The target was a BON domain-containing protein from Caldilinea, possibly a single domain of it. Its site combined loop segments with neighbouring helical residues, and the binder was a 94-residue minibinder.

Target sequence: MKIPFIGKSLQNFADDRLQAVARQALAADPMIPDADVFTVESAKGVIQLRGVVHSEAEKRRIETVIANALQTTGLKFERIANELRVVS

Starting binder: SKEDEEKIEIFRALADKVAENKNISEKELDKILKEVIKELEKKGASKAVLDKFISAKASAKSKKDFQRNLGNIFEGLEDEVREGFAKFKKAISN

The predicted pose of the binder on its target:
Amino acid sequence: MKIPFIGKSLQNFADDRLQAVARQALAADPMIPDADVFTVESAKGVIQLRGVVHSEAEKRRIETVIANALQTTGLKFERIANELRVVS
Amino acid sequence: SKEDEEKIEIFRALADKVAENKNISEKELDKILKEVIKELEKKGASKAVLDKFISAKASAKSKKDFQRNLGNIFEGLEDEVREGFAKFKKAISN
Repeated sequence: MKIPFIGKSLQNFADDRLQAVARQALAADPMIPDADVFTVESAKGVIQLRGVVHSEAEKRRIETVIANALQTTGLKFERIANELRVVS
Repeated sequence: SKEDEEKIEIFRALADKVAENKNISEKELDKILKEVIKELEKKGASKAVLDKFISAKASAKSKKDFQRNLGNIFEGLEDEVREGFAKFKKAISN
């Protein structure tokens, strides 16, 4: 029997911190008037963005703001899953 | 580029005038935008660039929506306009 060690990945993600950093980055960005309209959740290092935006430029800007903030913190993350929907 | 410089100049003029107000109303914001547009049109600013600002206001459903629309004009220029947007956001906050 080989039970004492289950070879779990060492990829531990601070999802609560990732989520908090991403949410704060949106709230603090002067070009984002109301960050509360977006849903930002992190699980297993994947930061999921959901909500409605009005252009591809806005979709890219939201992701870039989060990416830059996460890179500045040095926190490990897997990727940003940008699921923002563009309506015009 | 020249178009980018014009966009930045128009926006900074707008943001500076908006920042003179503590809690700008929709009517005051519309009036200030029209004044800035007219002033910069007289100085030779491109109508195509001025129309971007006019369209951003015309399609906006609120002050925050206008800020969002303005942000879309400056993709790739964020560092150049960040300070002005901070002034703008503060002035339109309730």

On one side of the target's site, P30, M31, I32 and P33 formed a nonpolar loop flanked by the acidic D29 and D34. The other side was more polar, comprising H54, S55, A57, E58, R60 and R61. The starting binder met this surface with helices 4 and 5 and the loop between them.

All structures and binding outcomes here were computed from modelled interfaces, not measured. Each design was made from the best one so far, called the reference, and compared with it.

The first design tried E28T+G71V+F74L+E75G, and predicted binding held about steady. The binder's G71 had made a backbone hydrogen bond to target R61, whereas V71 lay against target M31. E75G removed a salt bridge to target R60 and contact with target A57, F74L gave up a marginal touch on target M31, and binder position 28 stayed off the interface. New nonpolar packing may have offset the polar losses, but the effects could not be separated. None of the substitutions was kept.

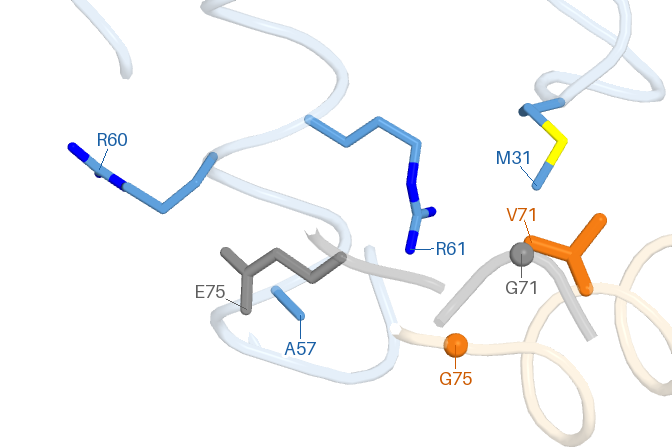
G71V and E75G near target M31, A57, R60 and R61, with old side chains in gray, new ones in orange and target residues in blue. Only one of the repeated predictions is pictured each time, with dashes for its possible hydrogen bonds; a bond that most other predictions lack is treated as absent in the text.

With E5K included, the binder was predicted to track the reference closely. Neither glutamate nor lysine at this helix 1 position made lasting contact with the target, which probably explains why reversing the charge mattered so little. The starting binder remained the reference.

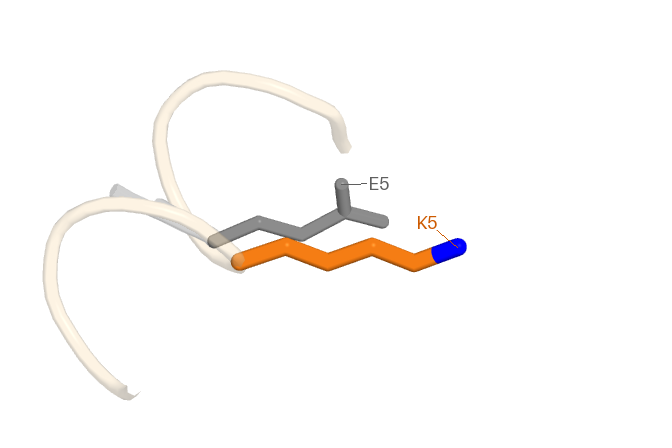
E5K, with no target residue close enough to be drawn.

The computed outcome of K64E+R68N+E75N+R82Y was a greatly destabilized complex. In the reference, binder R68, E75 and R82 formed salt bridges with target E58, R60 and D29, respectively, while binder K64 rested on target P33. The variant could not be placed reliably, so its contacts were unknown. Loss of charge complementarity across the site was a plausible cause, though no single substitution could be blamed.

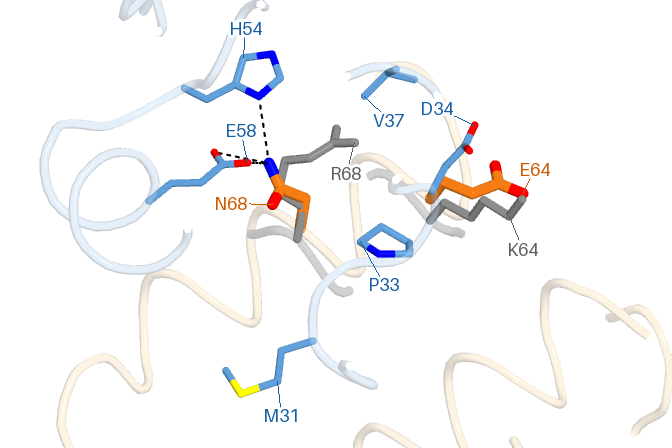
R68N and K64E near target M31, P33, D34, H54 and E58.

Under R68Q+V81L, the modelled interaction was strongly disfavoured. Binder R68, in helix 4, had lain against target P33, H54 and E58 and paired with the charge of E58, and binder V81, in helix 5, had touched target M31. Again, no dependable binding arrangement emerged. A shorter, neutral glutamine cannot keep a salt bridge, and the previous design had also lost R68, but crowding by the larger leucine remained possible.

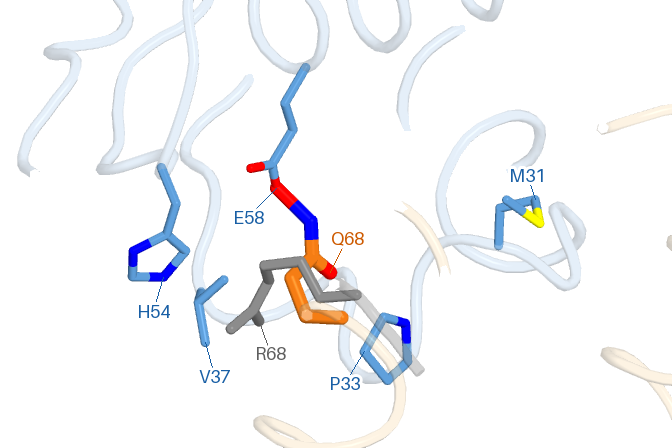
R68Q near target M31, P33, H54 and E58.

Comparing Q67H+R82M with the reference gave the predicted advantage to the variant. In helix 4, H67 preserved the glutamine's hydrogen bond to the backbone of target P30 and its contact with target P33, a proline that a flat ring may suit better. In helix 5, M82 gave up the salt bridge to target D29 and covered target M31 as well as P30. Elsewhere, binder K64, E78 and A86 gained contact with target D34, R61 and P30, respectively, while binder G71 and N72 lost their hydrogen bonds to target R61. The credit could not be divided, and both substitutions entered the new reference.

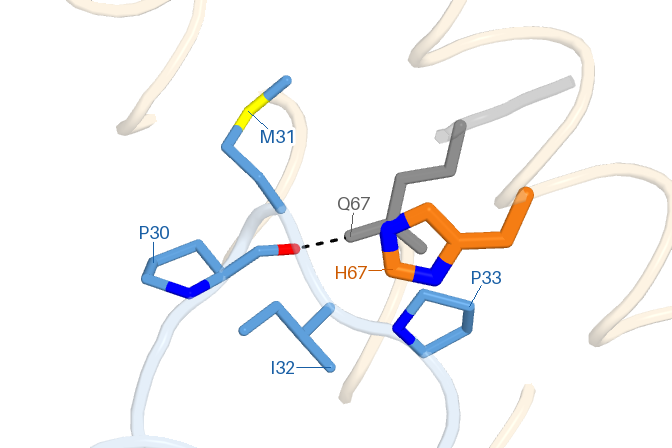
Q67H beside target P30, M31, I32 and P33.

The next design tried E5K+E28A+N72D+M82R, and predicted binding rose sharply. The binder's N72, in helix 4, had only grazed target E58. D72 hydrogen-bonded to target S55, sat against A57 and formed a salt bridge with R61. Nearby, binder G71 recovered its backbone bond to target R61, and binder E75 paired with target R60. The restored R82 touched target P30 but not M31, while binder positions 5 and 28 stayed outside the interface. An added carboxylate facing the target's arginines was the likeliest explanation, although it was not tested alone. This design became the reference.

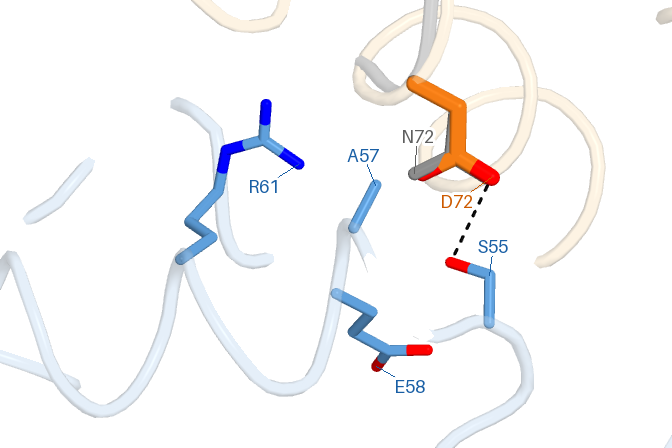
N72D near target S55, A57, E58 and R61, with the old binder laid onto the new pose.

As long as it carried D72N+F74W, the binder was expected to fall far short of the reference. N72 hydrogen-bonded to target E58 and R61, but lacked the aspartate's salt bridge and its contacts with target S55 and A57. Binder F74 had brushed target M31 and R61, whereas W74 found no steady partner, and binder V81 and A86 lost their packing too. The result supported a role for negative charge at position 72, though the bulky tryptophan may also have disturbed the helices.

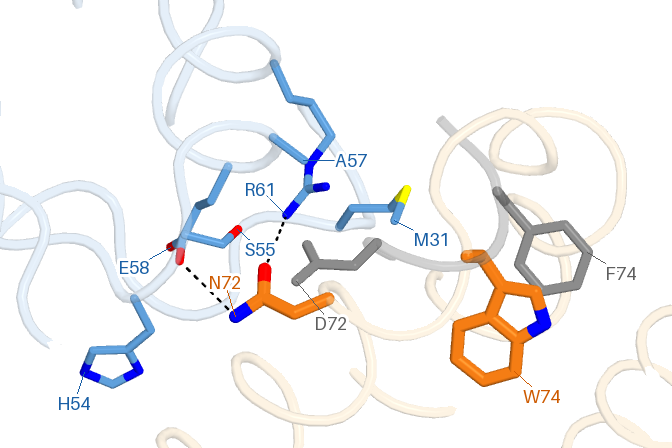
D72N and F74W near target M31, S55, A57, E58 and R61.

The predicted outcome of G71I was a much less stable complex. Isoleucine reached target M31 and P33 from helix 4, but the backbone hydrogen bond to target R61 disappeared. Binder K64 and R68 also came off target P33, and binder D72 lost its bond to target S55. The large branched side chain probably kept the helix from seating closely. The smaller valine had been tolerated here, although alongside other substitutions and before D72 was present.

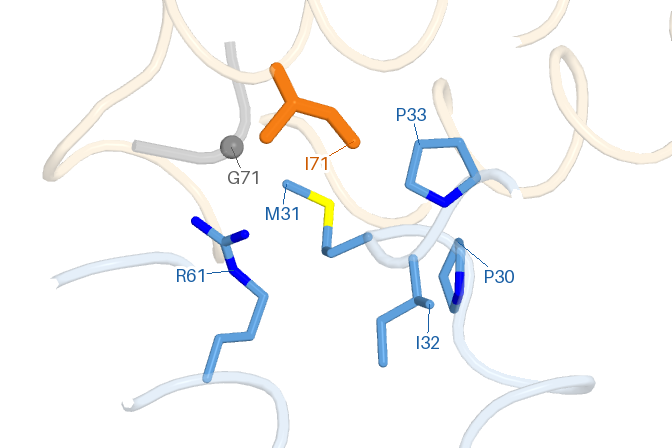
G71I near target P30, M31, I32, P33 and R61.

Under G71S+E75V, interaction with the target was computed to be heavily disfavoured. S71 retained the backbone bond to target R61 and added a side-chain hydrogen bond to it. In the binder's loop, V75 still touched target A57 but could not pair with target R60, and binder D72 lost contact with target S55 and A57. The added bond apparently did not compensate for disrupting the acidic pair, although either substitution could have displaced D72.

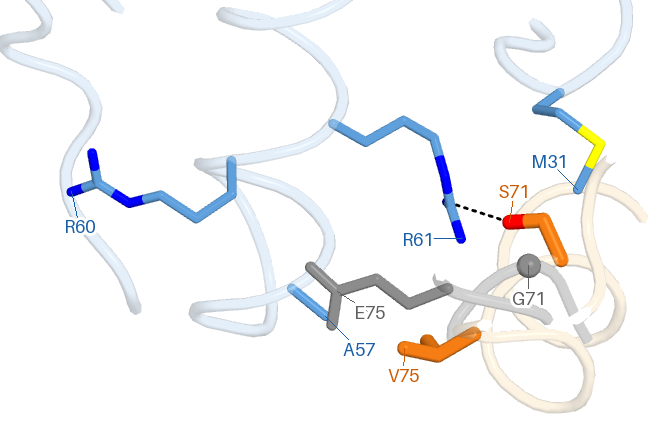
E75V and G71S near target M31, A57, R60 and R61.

Setting K64W+R82M against the reference gave the reference a large predicted advantage. In helix 4, W64 stayed on target P33 but forfeited the lysine's salt bridge to target D34, while M82 again added contact with target M31. Binder R68 gained a salt bridge to target E58 but left P33, and binder G71 and D72 lost their hydrogen bonds to target R61 and S55, respectively. Since R82M had earlier been part of an improvement, suspicion fell more on K64W. However, the G71 bond vanished both times methionine was introduced, so R82M may have contributed.

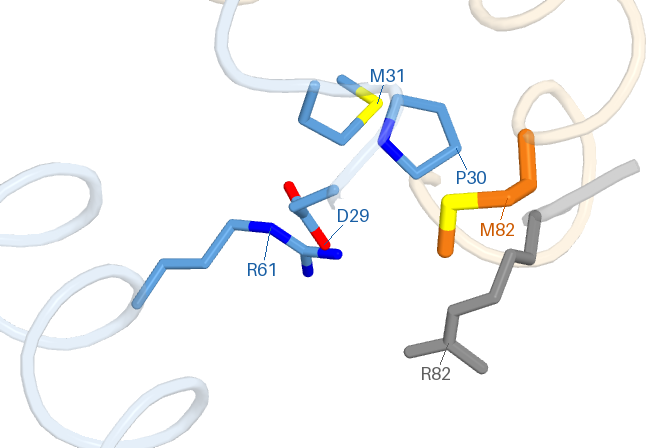
R82M near target D29, P30, M31 and R61.

When E75D was tried, modelled binding dropped. Aspartate in the binder's loop kept both the contact with target A57 and the salt bridge to target R60, so the contacts did not explain the decline. Being one methylene shorter, it may have reached the arginine with poorer geometry. Glutamate was retained.

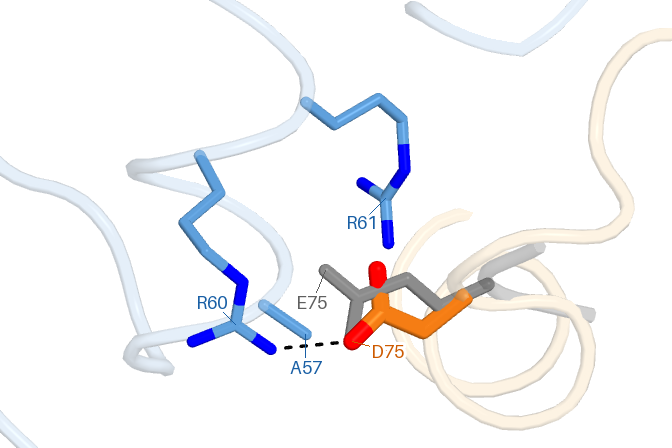
E75D near target A57, R60 and R61.

With E83P included, the binder was predicted to outbind the reference. Neither residue at this helix 5 position had a steady target contact, and the only contact change was the loss of a hydrogen bond from binder K89 to the backbone of target D29. That left the gain unexplained. Proline restricts the backbone and might have adjusted the helix, or removing an acid might have helped. E83P was carried forward into the new reference.

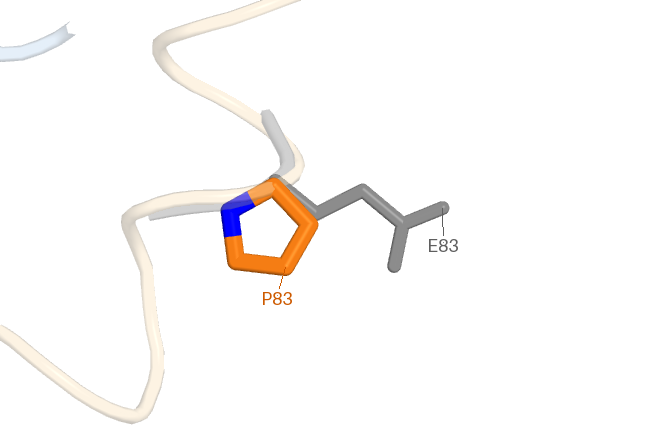
E83P, with no target residue near enough to be shown.

The modelled outcome of H67F+E75F+E78K+F85H was severe destabilization of the complex. In the reference, binder H67 had bonded to the backbone of target P30, binder E75 had paired with target R60, and binder E78 and F85 had lain on target M31, with F85 also covering P30. No trustworthy pose was obtained for the variant. Phenylalanine can supply neither of those polar interactions, and histidine at position 85 offers a less hydrophobic surface, so several losses may have combined.

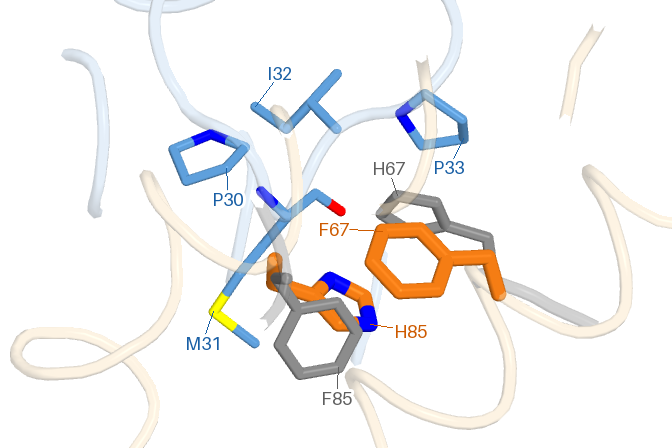
H67F and F85H near target P30, M31, I32 and P33, with the variant laid onto the earlier design's pose.

Under E75Y+E78R, the predicted interaction was strongly disfavoured. Y75 lay against target R60 without the former salt bridge or the contact with target A57. R78, in helix 5, stayed on target M31 and gained a salt bridge to target D29, but binder V81 and A86 lost their hold on target M31 and P30. The new ion pair seemingly could not repay these losses, and the reference stood.

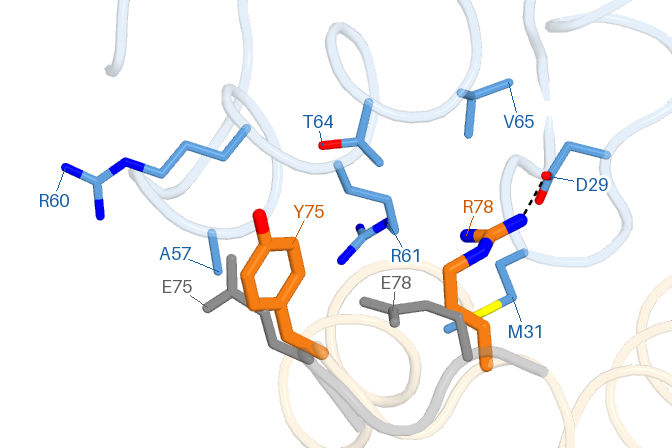
E75Y and E78R near target D29, M31, A57, R60 and R61.

Between G71A+I73L and the reference, the computed advantage went to the variant. Both positions lay in helix 4, where A71 preserved the backbone hydrogen bond to target R61 and residue 73 had no steady target contact before or after. The unchanged contacts offered no explanation. Alanine favours a helix more than glycine does, and leucine more than isoleucine, so the pair may have steadied the helix without crowding the interface. Both joined the reference.

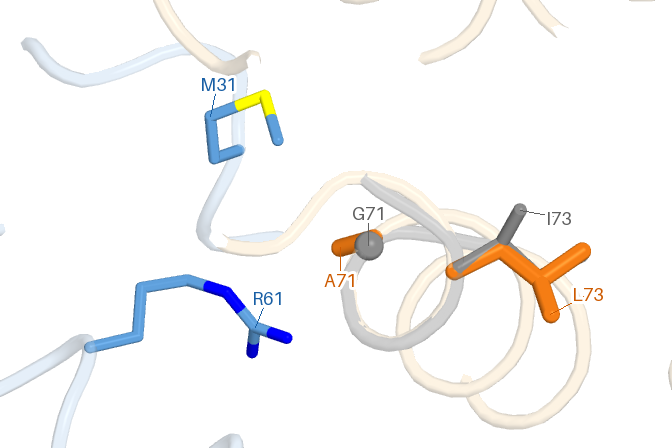
G71A and I73L near target M31 and R61.

H67L+D72V was then tried, and predicted binding fell steeply. L67 still touched target P33 but lost the histidine's hydrogen bond to the backbone of target P30. V72 met target H54 in place of S55, A57 and R61. The binder shifted, with its R68 and K89 finding new bonds to the target backbone and its A71 losing the bond to target R61. Removing polar anchors on both sides of the site probably allowed the movement, and neither substitution was kept.

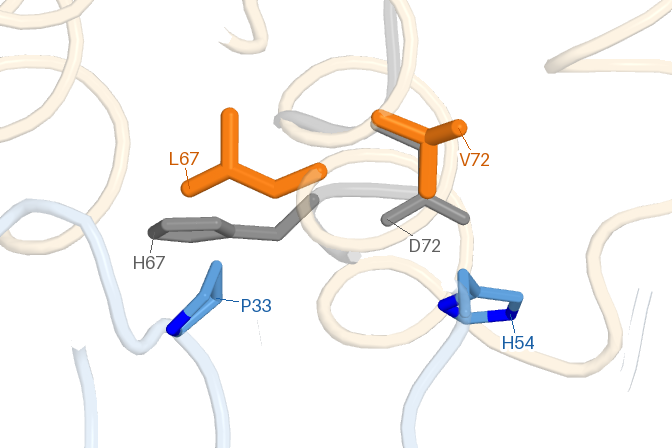
D72V and H67L near target P33 and H54, with the old binder laid onto the new pose.

The best design overall was the one that introduced G71A+I73L. It differed from the start by E5K+E28A+Q67H+G71A+N72D+I73L+E83P, had a confidently modelled interface and was predicted to bind far better than the starting binder.

Final sequence: SKEDKEKIEIFRALADKVAENKNISEKALDKILKEVIKELEKKGASKAVLDKFISAKASAKSKKDFHRNLADLFEGLEDEVRPGFAKFKKAISN

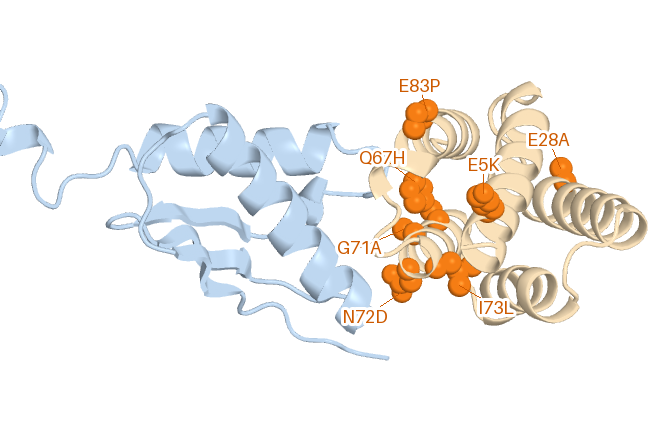
The whole final complex, with the target in pale blue, the binder in pale orange and side chains that differ from the start as orange spheres.

Taken together, the predictions favoured a binder that presented acids to the target's arginines and nonpolar surface to its proline-containing loop. On the polar side, that meant aspartate at binder position 72 for target S55 and R61, and glutamate in preference to aspartate at 75 for target R60. Glycine or alanine at binder position 71 let the backbone bond to target R61. Over the loop, the preferred binder had a hydrogen-bond donor such as histidine at 67 for the backbone of target P30, and its E78, V81, R82, F85 and A86 covered target P30 and M31. Long basic side chains completed the interface, with binder K64 and R82 pairing with target D34 and D29, binder R68 spanning target P33, H54 and E58, and binder K89 bonding to the backbone of target I32. Binder P83 and L73 were worth keeping despite making no steady target contact.

The predictions argued most directly against isoleucine at binder position 71 and a shorter acid at 75, since each was tested alone. Less certainly, the combined substitutions argued against removing the charges at binder positions 64, 68, 72 and 75, or the donor at 67. Extra hydrophobic bulk in place of those polar groups never came with better predicted binding.